The starting design is a 112-residue nanobody modelled against an FCP1 homology domain-containing protein from Ignavibacteriota.

Target: MGEFKRDFKMKVKILFLDIDGVLNSKLYYKYIYKPENGWSRFDPYCVVLIKRLIEEFSLRIVITSTWRNGIVDRLMRELEENDLVYHLHKDWHTPIIRPANRGIEIKLWLDDHPEATEFLIIDDNENLLEYQMNRFVKTNNYAGMAQEHYNQARNILLSEKEYLMLPNLVIEQ

Starting nanobody: EVQLVESGGGLVQAGGSLRLSCVASGITLSKPTNAWYRQPPGNERDWVATISRRTSASADSVKGRFTVSRDNAKNTLYLQMNSLEPEDTATYYCWDNYRQIWGQGTLVTVSS

The two are predicted to dock like this:
Amino acid sequence: MGEFKRDFKMKVKILFLDIDGVLNSKLYYKYIYKPENGWSRFDPYCVVLIKRLIEEFSLRIVITSTWRNGIVDRLMRELEENDLVYHLHKDWHTPIIRPANRGIEIKLWLDDHPEATEFLIIDDNENLLEYQMNRFVKTNNYAGMAQEHYNQARNILLSEKEYLMLPNLVIEQ
Amino acid sequence: EVQLVESGGGLVQAGGSLRLSCVASGITLSKPTNAWYRQPPGNERDWVATISRRTSASADSVKGRFTVSRDNAKNTLYLQMNSLEPEDTATYYCWDNYRQIWGQGTLVTVSS
Repeated sequence: MGEFKRDFKMKVKILFLDIDGVLNSKLYYKYIYKPENGWSRFDPYCVVLIKRLIEEFSLRIVITSTWRNGIVDRLMRELEENDLVYHLHKDWHTPIIRPANRGIEIKLWLDDHPEATEFLIIDDNENLLEYQMNRFVKTNNYAGMAQEHYNQARNILLSEKEYLMLPNLVIEQ
Repeated sequence: EVQLVESGGGLVQAGGSLRLSCVASGITLSKPTNAWYRQPPGNERDWVATISRRTSASADSVKGRFTVSRDNAKNTLYLQMNSLEPEDTATYYCWDNYRQIWGQGTLVTVSS
């Protein structure tokens, strides 16, 4: 009875989300961003794609970005202005390692949250652990999150649904 | 006032062991992510090991030789350093991730 109850913990799907090179870009800052017009530092095109993923797959955001270190107030304002703040996990950022070691930061977070049984990583850098590479969508810092990255993310998440079901049924002997 | 105080550093021969301690004072650390960093002479601070609620991780250069641990009742972070090498010579710093504060450091010198 007690062991069975432990197995019914609420499962959660995590989006490990970078900011620079994902929600913003060199292109956006150079040619589009107009702070005098009150525009967000986040590119609305990139934001729309991220929001579609979040809504379609019921994702919770965990921030991996350097914005989580030293500019948290600005990060929270930008997330709120773009309707992303309400999708944050309560433990909303990975631990900080200096210099940044994104793969180990994510591993530490996942190991602390066994209820996170599915995850996706969106980042413009690939300093990740081997087992994370199959769940990774690599953007670039010139244009950020684009339609092609959204399509890659969906394909991973659709495949993860089937993979997740398989581990629940597979008993290694 | 919150302070992190490292101790346990010193001079040791290559192949030897040391145990560093970091005592937090001023408040109780209930759910800390804490880390050890080191600064070799004339170099930047390098990450050594991090401990969180349920797990830990270490830099490749110290994996298998250094072990981070924490005693929440004593509000103390530890670094067990085995099989020390001259390249481990550095000032070792305790770091509290949540408050983003450093300790004062403790010098470890490993002679060949």

All structures and binding effects here are predicted, not measured. Numbering is sequential along each chain, and residues belong to the nanobody unless labelled as the target's.

CDR2 lies along a target helix: T50, T55 and A57 meet target L108, while S52 and the backbones of R53 and R54 hydrogen-bond to target D112. T33 of CDR1, framework residues Y37 and W47, and W95 and N97 of CDR3 engage target loop P95–R98. Each candidate modifies the working design, the best so far, and its changes are dropped unless stated otherwise.

## Candidate 1: T50V+N97L

T50 rests on target L108, and N97 hydrogen-bonds to the backbone of target I96. According to the prediction, the changes make the nanobody far worse at holding the target. No reliable pose emerges. Leucine's side chain cannot form that bond, though either change could be responsible.

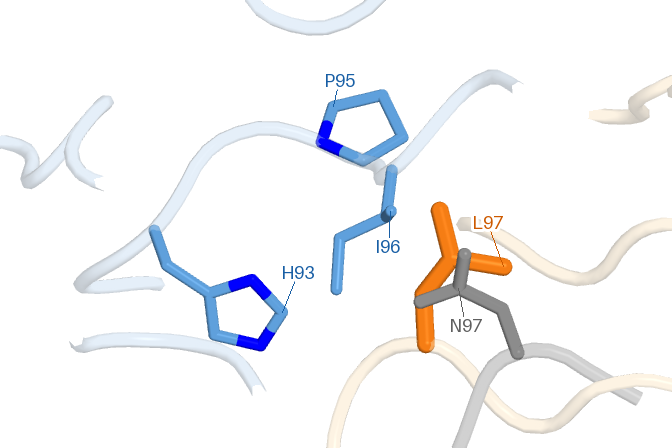
N97L near target H93, P95 and I96, with the old side chain gray, the new orange and target residues blue. The close-ups each come from a single predicted structure, whose polar contacts are dashed; only those that persist from model to model count as bonds in the text.

## Candidate 2: R54Q

R54 lies against target D112 and P114, near the like charge of target K9. With glutamine, the modelled nanobody plausibly binds worse. Its placement is uncertain, but removing the repulsion seems insufficient here.

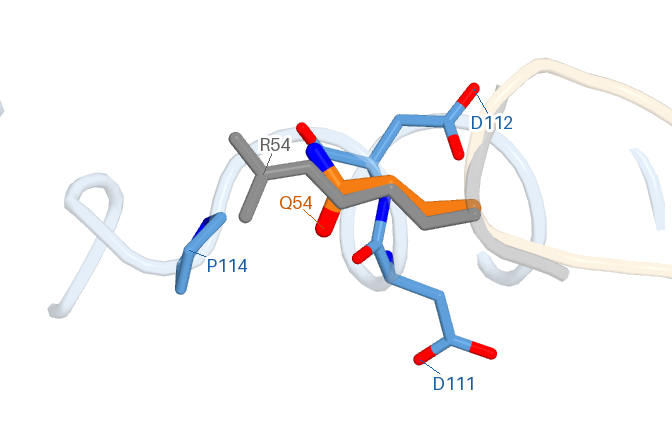
R54Q, overlaid on the earlier pose, near target D111, D112 and P114.

## Candidate 3: T50I+S52N

T50 contacts target L108, and S52 hydrogen-bonds to target D112. The candidate is predicted to fall far behind the working design. It finds no convincing pose, perhaps because larger side chains crowd the helix.

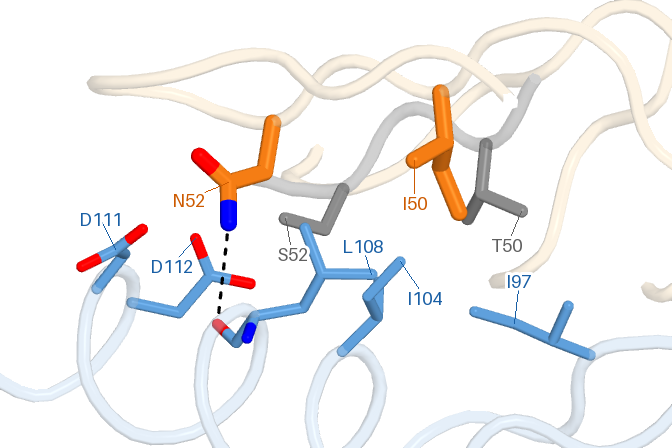
T50I+S52N near target I97, I104, L108, D111 and D112.

## Candidate 4: R54G

Glycine removes the side chain lying against target D112 and P114. The computed result is much poorer binding. With no dependable pose, lost packing and a floppier CDR2 remain only possible explanations.

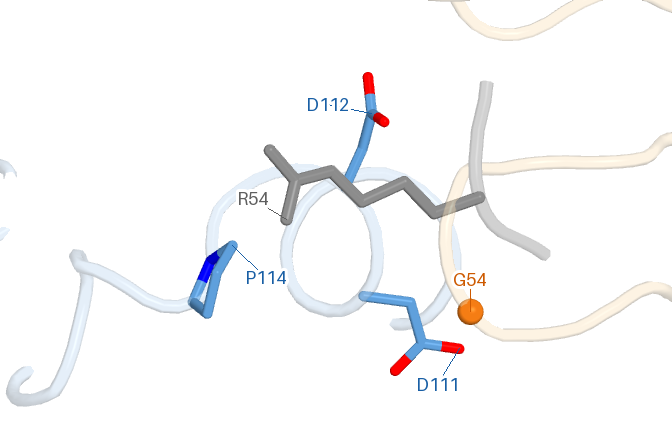
R54G near target D111, D112 and P114.

## Candidate 5: T55S

T55 touches target L108 and D111 and hydrogen-bonds to the latter. The prediction has serine holding the target far better. S55 gives up the leucine contact, keeps the aspartate bond and adds one to target K107. Losing the methyl group probably lets the hydroxyl reach both partners. T55S is carried forward.

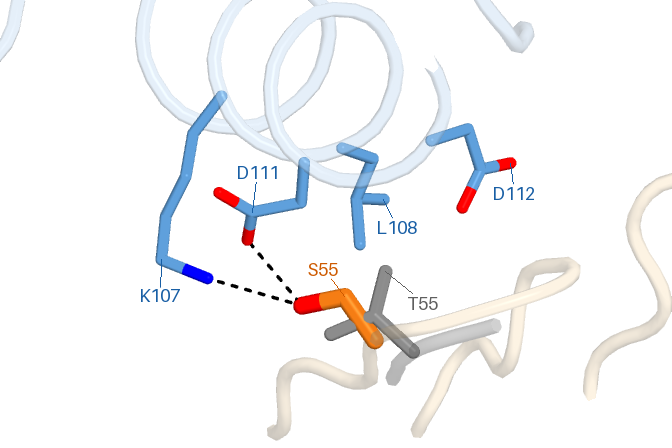
T55S near target K107, L108, D111 and D112.

## Candidate 6: A57V

A57 now only grazes target I104 and L108. With valine in place, binding is expected to weaken. V57 presses against target I104, K107 and L108, but S55 loses its bond to that lysine, which may outweigh the added packing.

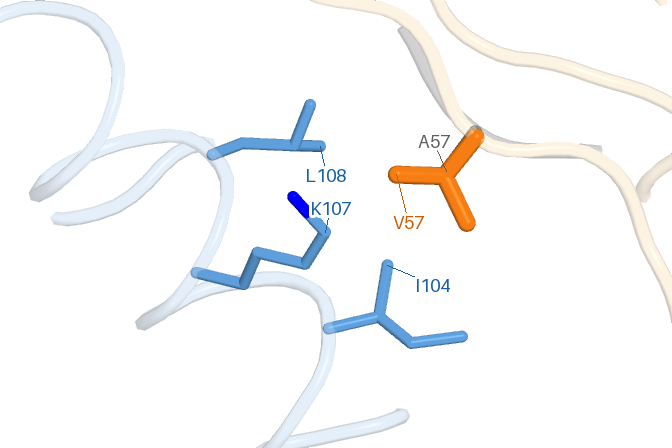
A57V near target I104, K107 and L108.

## Candidate 7: T50V+A57Y

T50 sits on target L108, while A57 brushes target I104 and L108. In the model, this candidate greatly underperforms the working design. Its pose is unresolved, and either tyrosine's bulk or the loss of threonine's hydroxyl could be the cause.

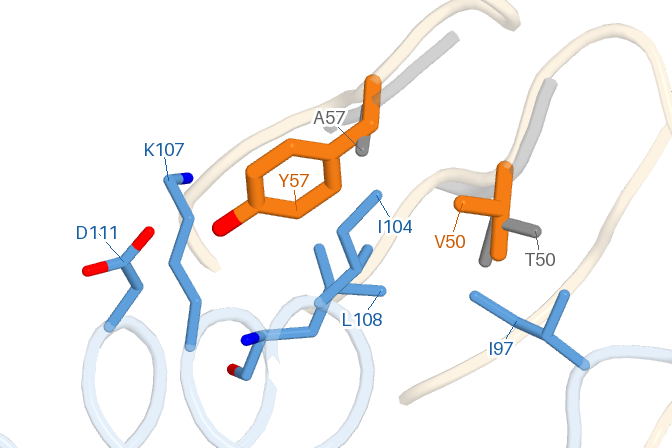
T50V+A57Y, overlaid on the earlier pose, near target I97, I104, K107 and L108.

## Candidate 8: R53L+N97V

R53 hydrogen-bonds with target D112, and N97 with the backbone of target I96. The predicted outcome is much poorer binding. L53 keeps its own backbone bond but loses the one to the target's backbone, and V97 merely skims target I96. Contacts from T33 to target P95 and Q100 to target R98 also disappear, suggesting a loosened grip on the loop.

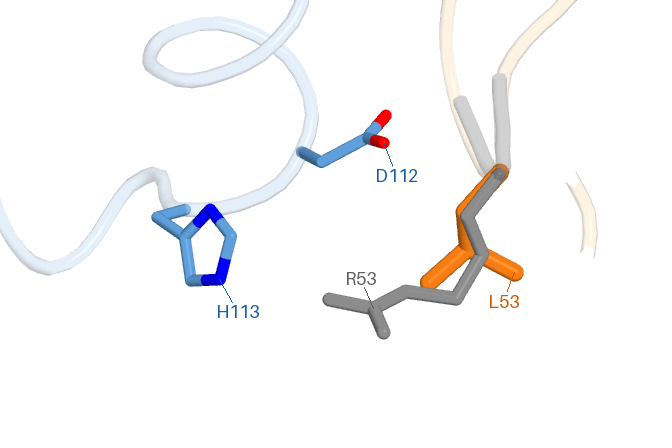
R53L near target D112 and H113.

## Candidate 9: T50S+S56P

T50 leans on target L108, and S56, also in CDR2, lightly touches target K107 and L108. According to the model, the nanobody's hold becomes far weaker. No trustworthy pose results. Serine may sacrifice packing, or proline may distort CDR2.

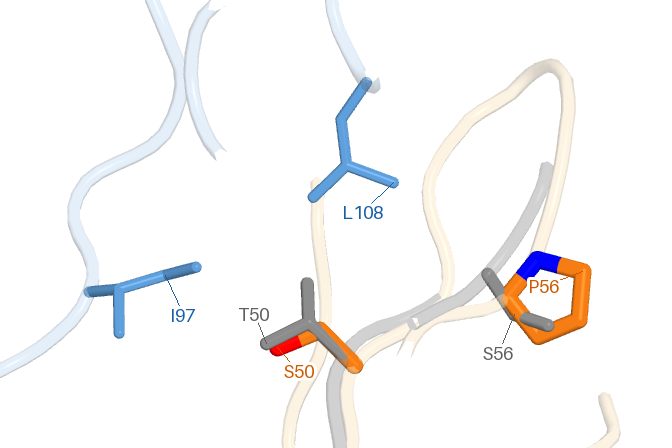
T50S+S56P, overlaid on the earlier pose, near target I97 and L108.

## Candidate 10: T50A+R54L

T50 meets target L108, and R54 meets target D112 and P114. With both replaced, the modelled nanobody plausibly binds far worse. It has no clear placement. Both changes remove polar groups, but their effects cannot be separated.

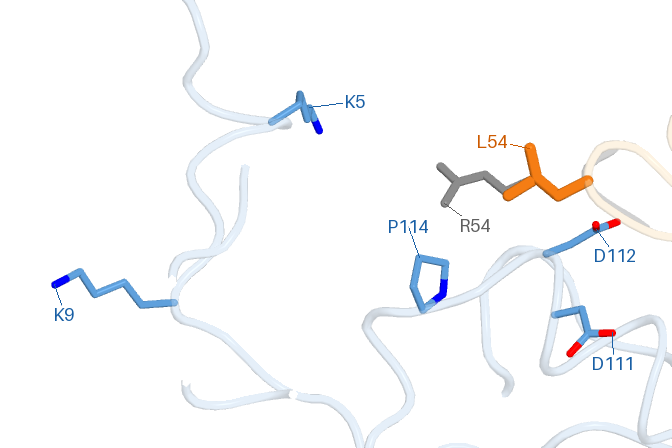
R54L near target K5, K9, D111, D112 and P114.

## Candidate 11: T33V+S55T

T33 rests on target P95, and S55 bonds to target K107 and D111. This candidate is predicted to trail the working design widely, with no settled pose. Undoing the helpful T55S is a likely cause, leaving the effect of T33V unknown.

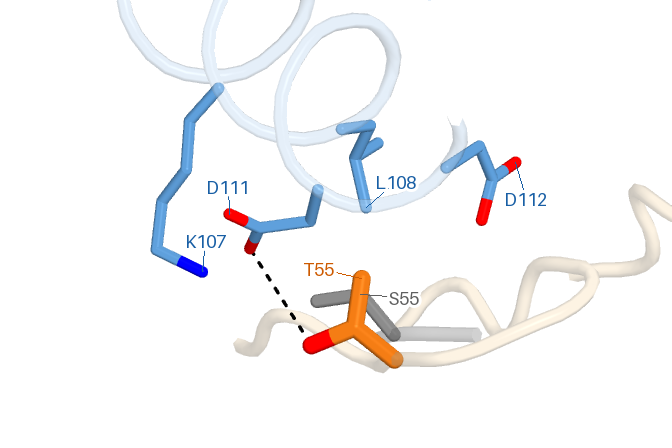
S55T near target K107, L108, D111 and D112.

## Candidate 12: S30E+K31Q

Neither CDR1 residue touches the target consistently. The computed result is improved binding. The new residues make no lasting contact either, so contacts do not explain the gain. Both changes are kept.

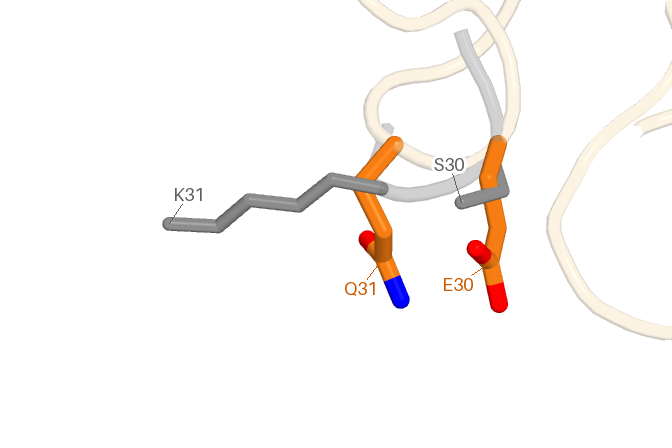
S30E+K31Q, with no target residue close enough to draw.

## Candidate 13: S52A

S52 hydrogen-bonds to target D112. The prediction makes the alanine variant worse at holding the target. A52 only brushes target L108 and D112, so the missing hydroxyl probably accounts for the loss.

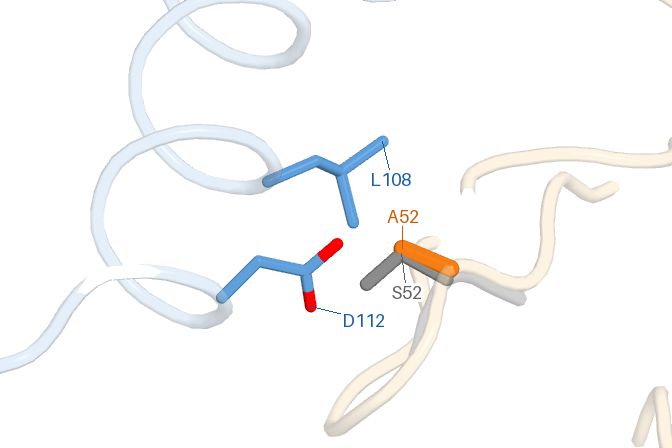
S52A near target L108 and D112.

## Candidate 14: T50K

T50 lies against target L108. With lysine in place, the nanobody is expected to bind far worse, and its pose becomes unreliable. A long, charged side chain probably suits this hydrophobic patch poorly.

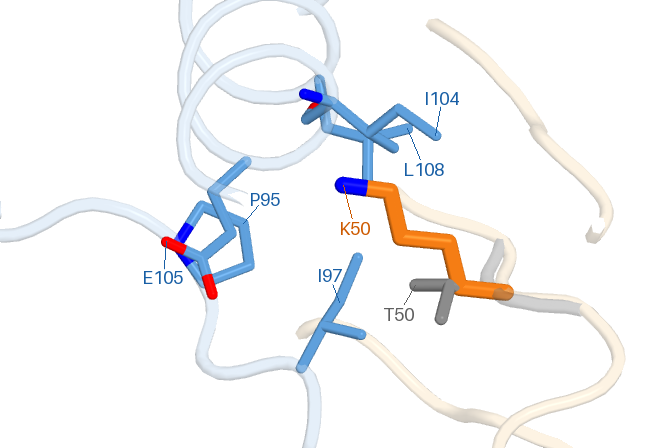
T50K, overlaid on the earlier pose, near target P95, I97, I104, E105 and L108.

## Candidate 15: P32A+R54Q

P32 in CDR1 has no persistent target contact, while R54 touches target D112 and P114. In the model, the candidate appears to outbind the working design. Q54 keeps its backbone bond and packing with target D112 but leaves target P114. R53 gains packing against target D112 and N97 against target P95, while A57 loses it against target L108.

Since R54Q alone scored a predicted loss earlier, P32A or the changes adopted since may let the loops settle differently. Both changes are carried forward.

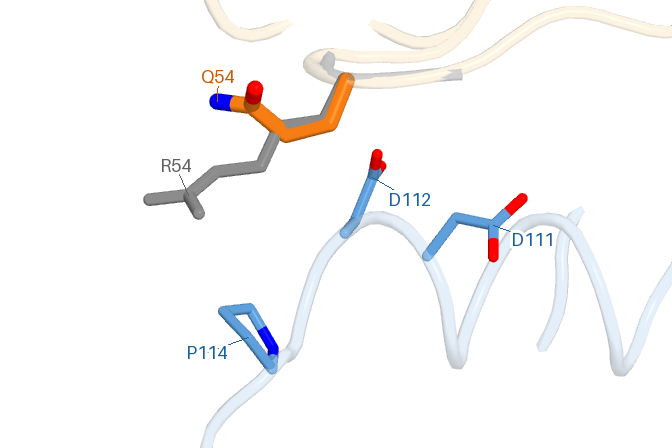
R54Q near target D111, D112 and P114.

## Candidate 16: S52E+Y98L

S52 bonds to target D112, and Y98 in CDR3 grazes target H93. The predicted outcome is much poorer binding, with no credible pose. Glutamate may repel target D112, although Y98L could contribute.

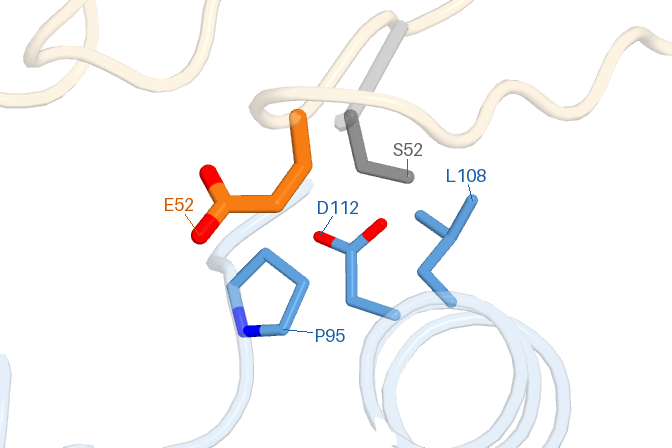
S52E near target P95, L108 and D112.

## Candidate 17: T33V+N34L

T33 contacts target P95, while its CDR1 neighbour N34 has no regular target partner. According to the prediction, the pair strengthens the nanobody's hold. V33 still meets target P95, and L34 makes no stable contact. Valine may suit the nonpolar proline ring, but the contacts do not show which change helps. Both are kept.

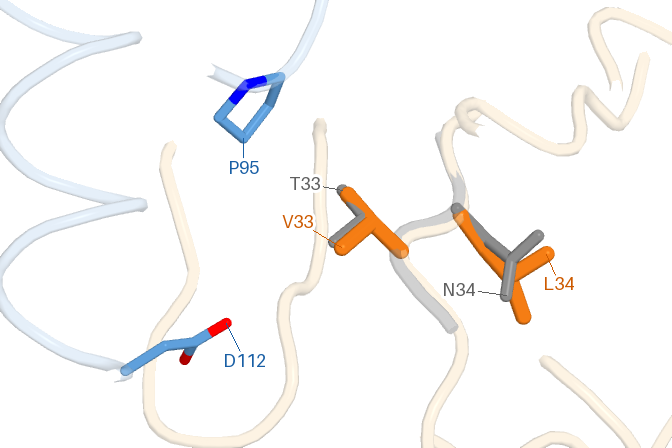
T33V+N34L near target P95 and D112.

## Candidate 18: R53P+S55T

R53 now forms salt bridges with target D91 and D112 and a backbone bond to the latter. S55 bonds to target K107 and D111. With both changed, the modelled nanobody plausibly binds far worse. Proline, lacking both charge and a backbone NH, only skims target D112. T55 regains target L108 but loses the bond to target K107. These losses probably outweigh a bond gained between Q100 and target N69.

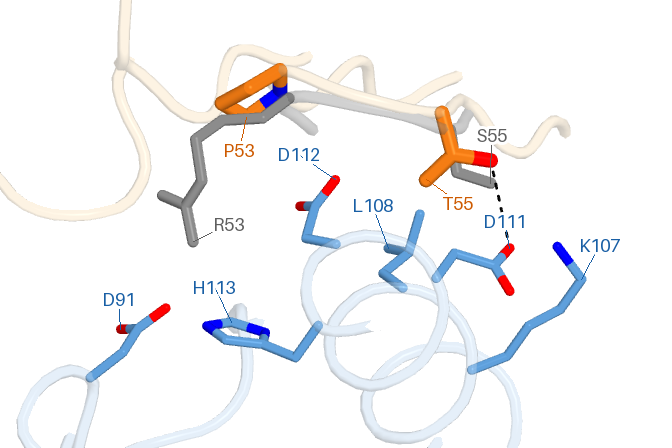
R53P+S55T near target D91, K107, L108, D111 and D112.

## The resulting design

The best design is candidate 17, which carries S30E+K31Q+P32A+T33V+N34L+R54Q+T55S. It is predicted to bind far better than the start, with a confidently modelled interface.

Final nanobody: EVQLVESGGGLVQAGGSLRLSCVASGITLEQAVLAWYRQPPGNERDWVATISRQSSASADSVKGRFTVSRDNAKNTLYLQMNSLEPEDTATYYCWDNYRQIWGQGTLVTVSS

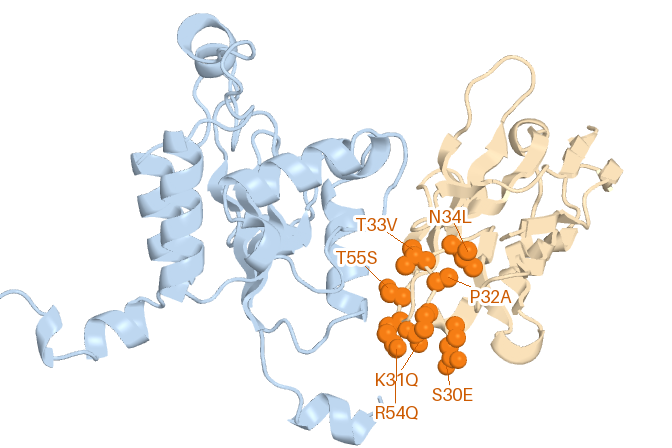
The final complex, with the target pale blue, the nanobody pale orange and the changed side chains as orange spheres.

Along the target helix, the predictions favor small hydroxyl-bearing side chains: T50 against target L108, S52 bonded to target D112, and S55 bridging target K107 and D111. R53 supplies a positive charge for target D91 and D112, and the backbones at 53 and 54 also bond to target D112.

At the target loop, the favored design places V33 on target P95, bonds N97 to the backbone of target I96, and engages target R98 through Y37 and Q100. Aromatic W47 covers target I97 and I104, although positions 37, 47 and 100 were never varied. CDR1 positions without direct contacts are also worth varying.

The predictions argue against lysine at 50, alanine at 52, glycine at 54, threonine at 55 and added bulk at 57. They also disfavor every other replacement tried at 50, 52, 53 and 97, though that evidence comes only from paired changes.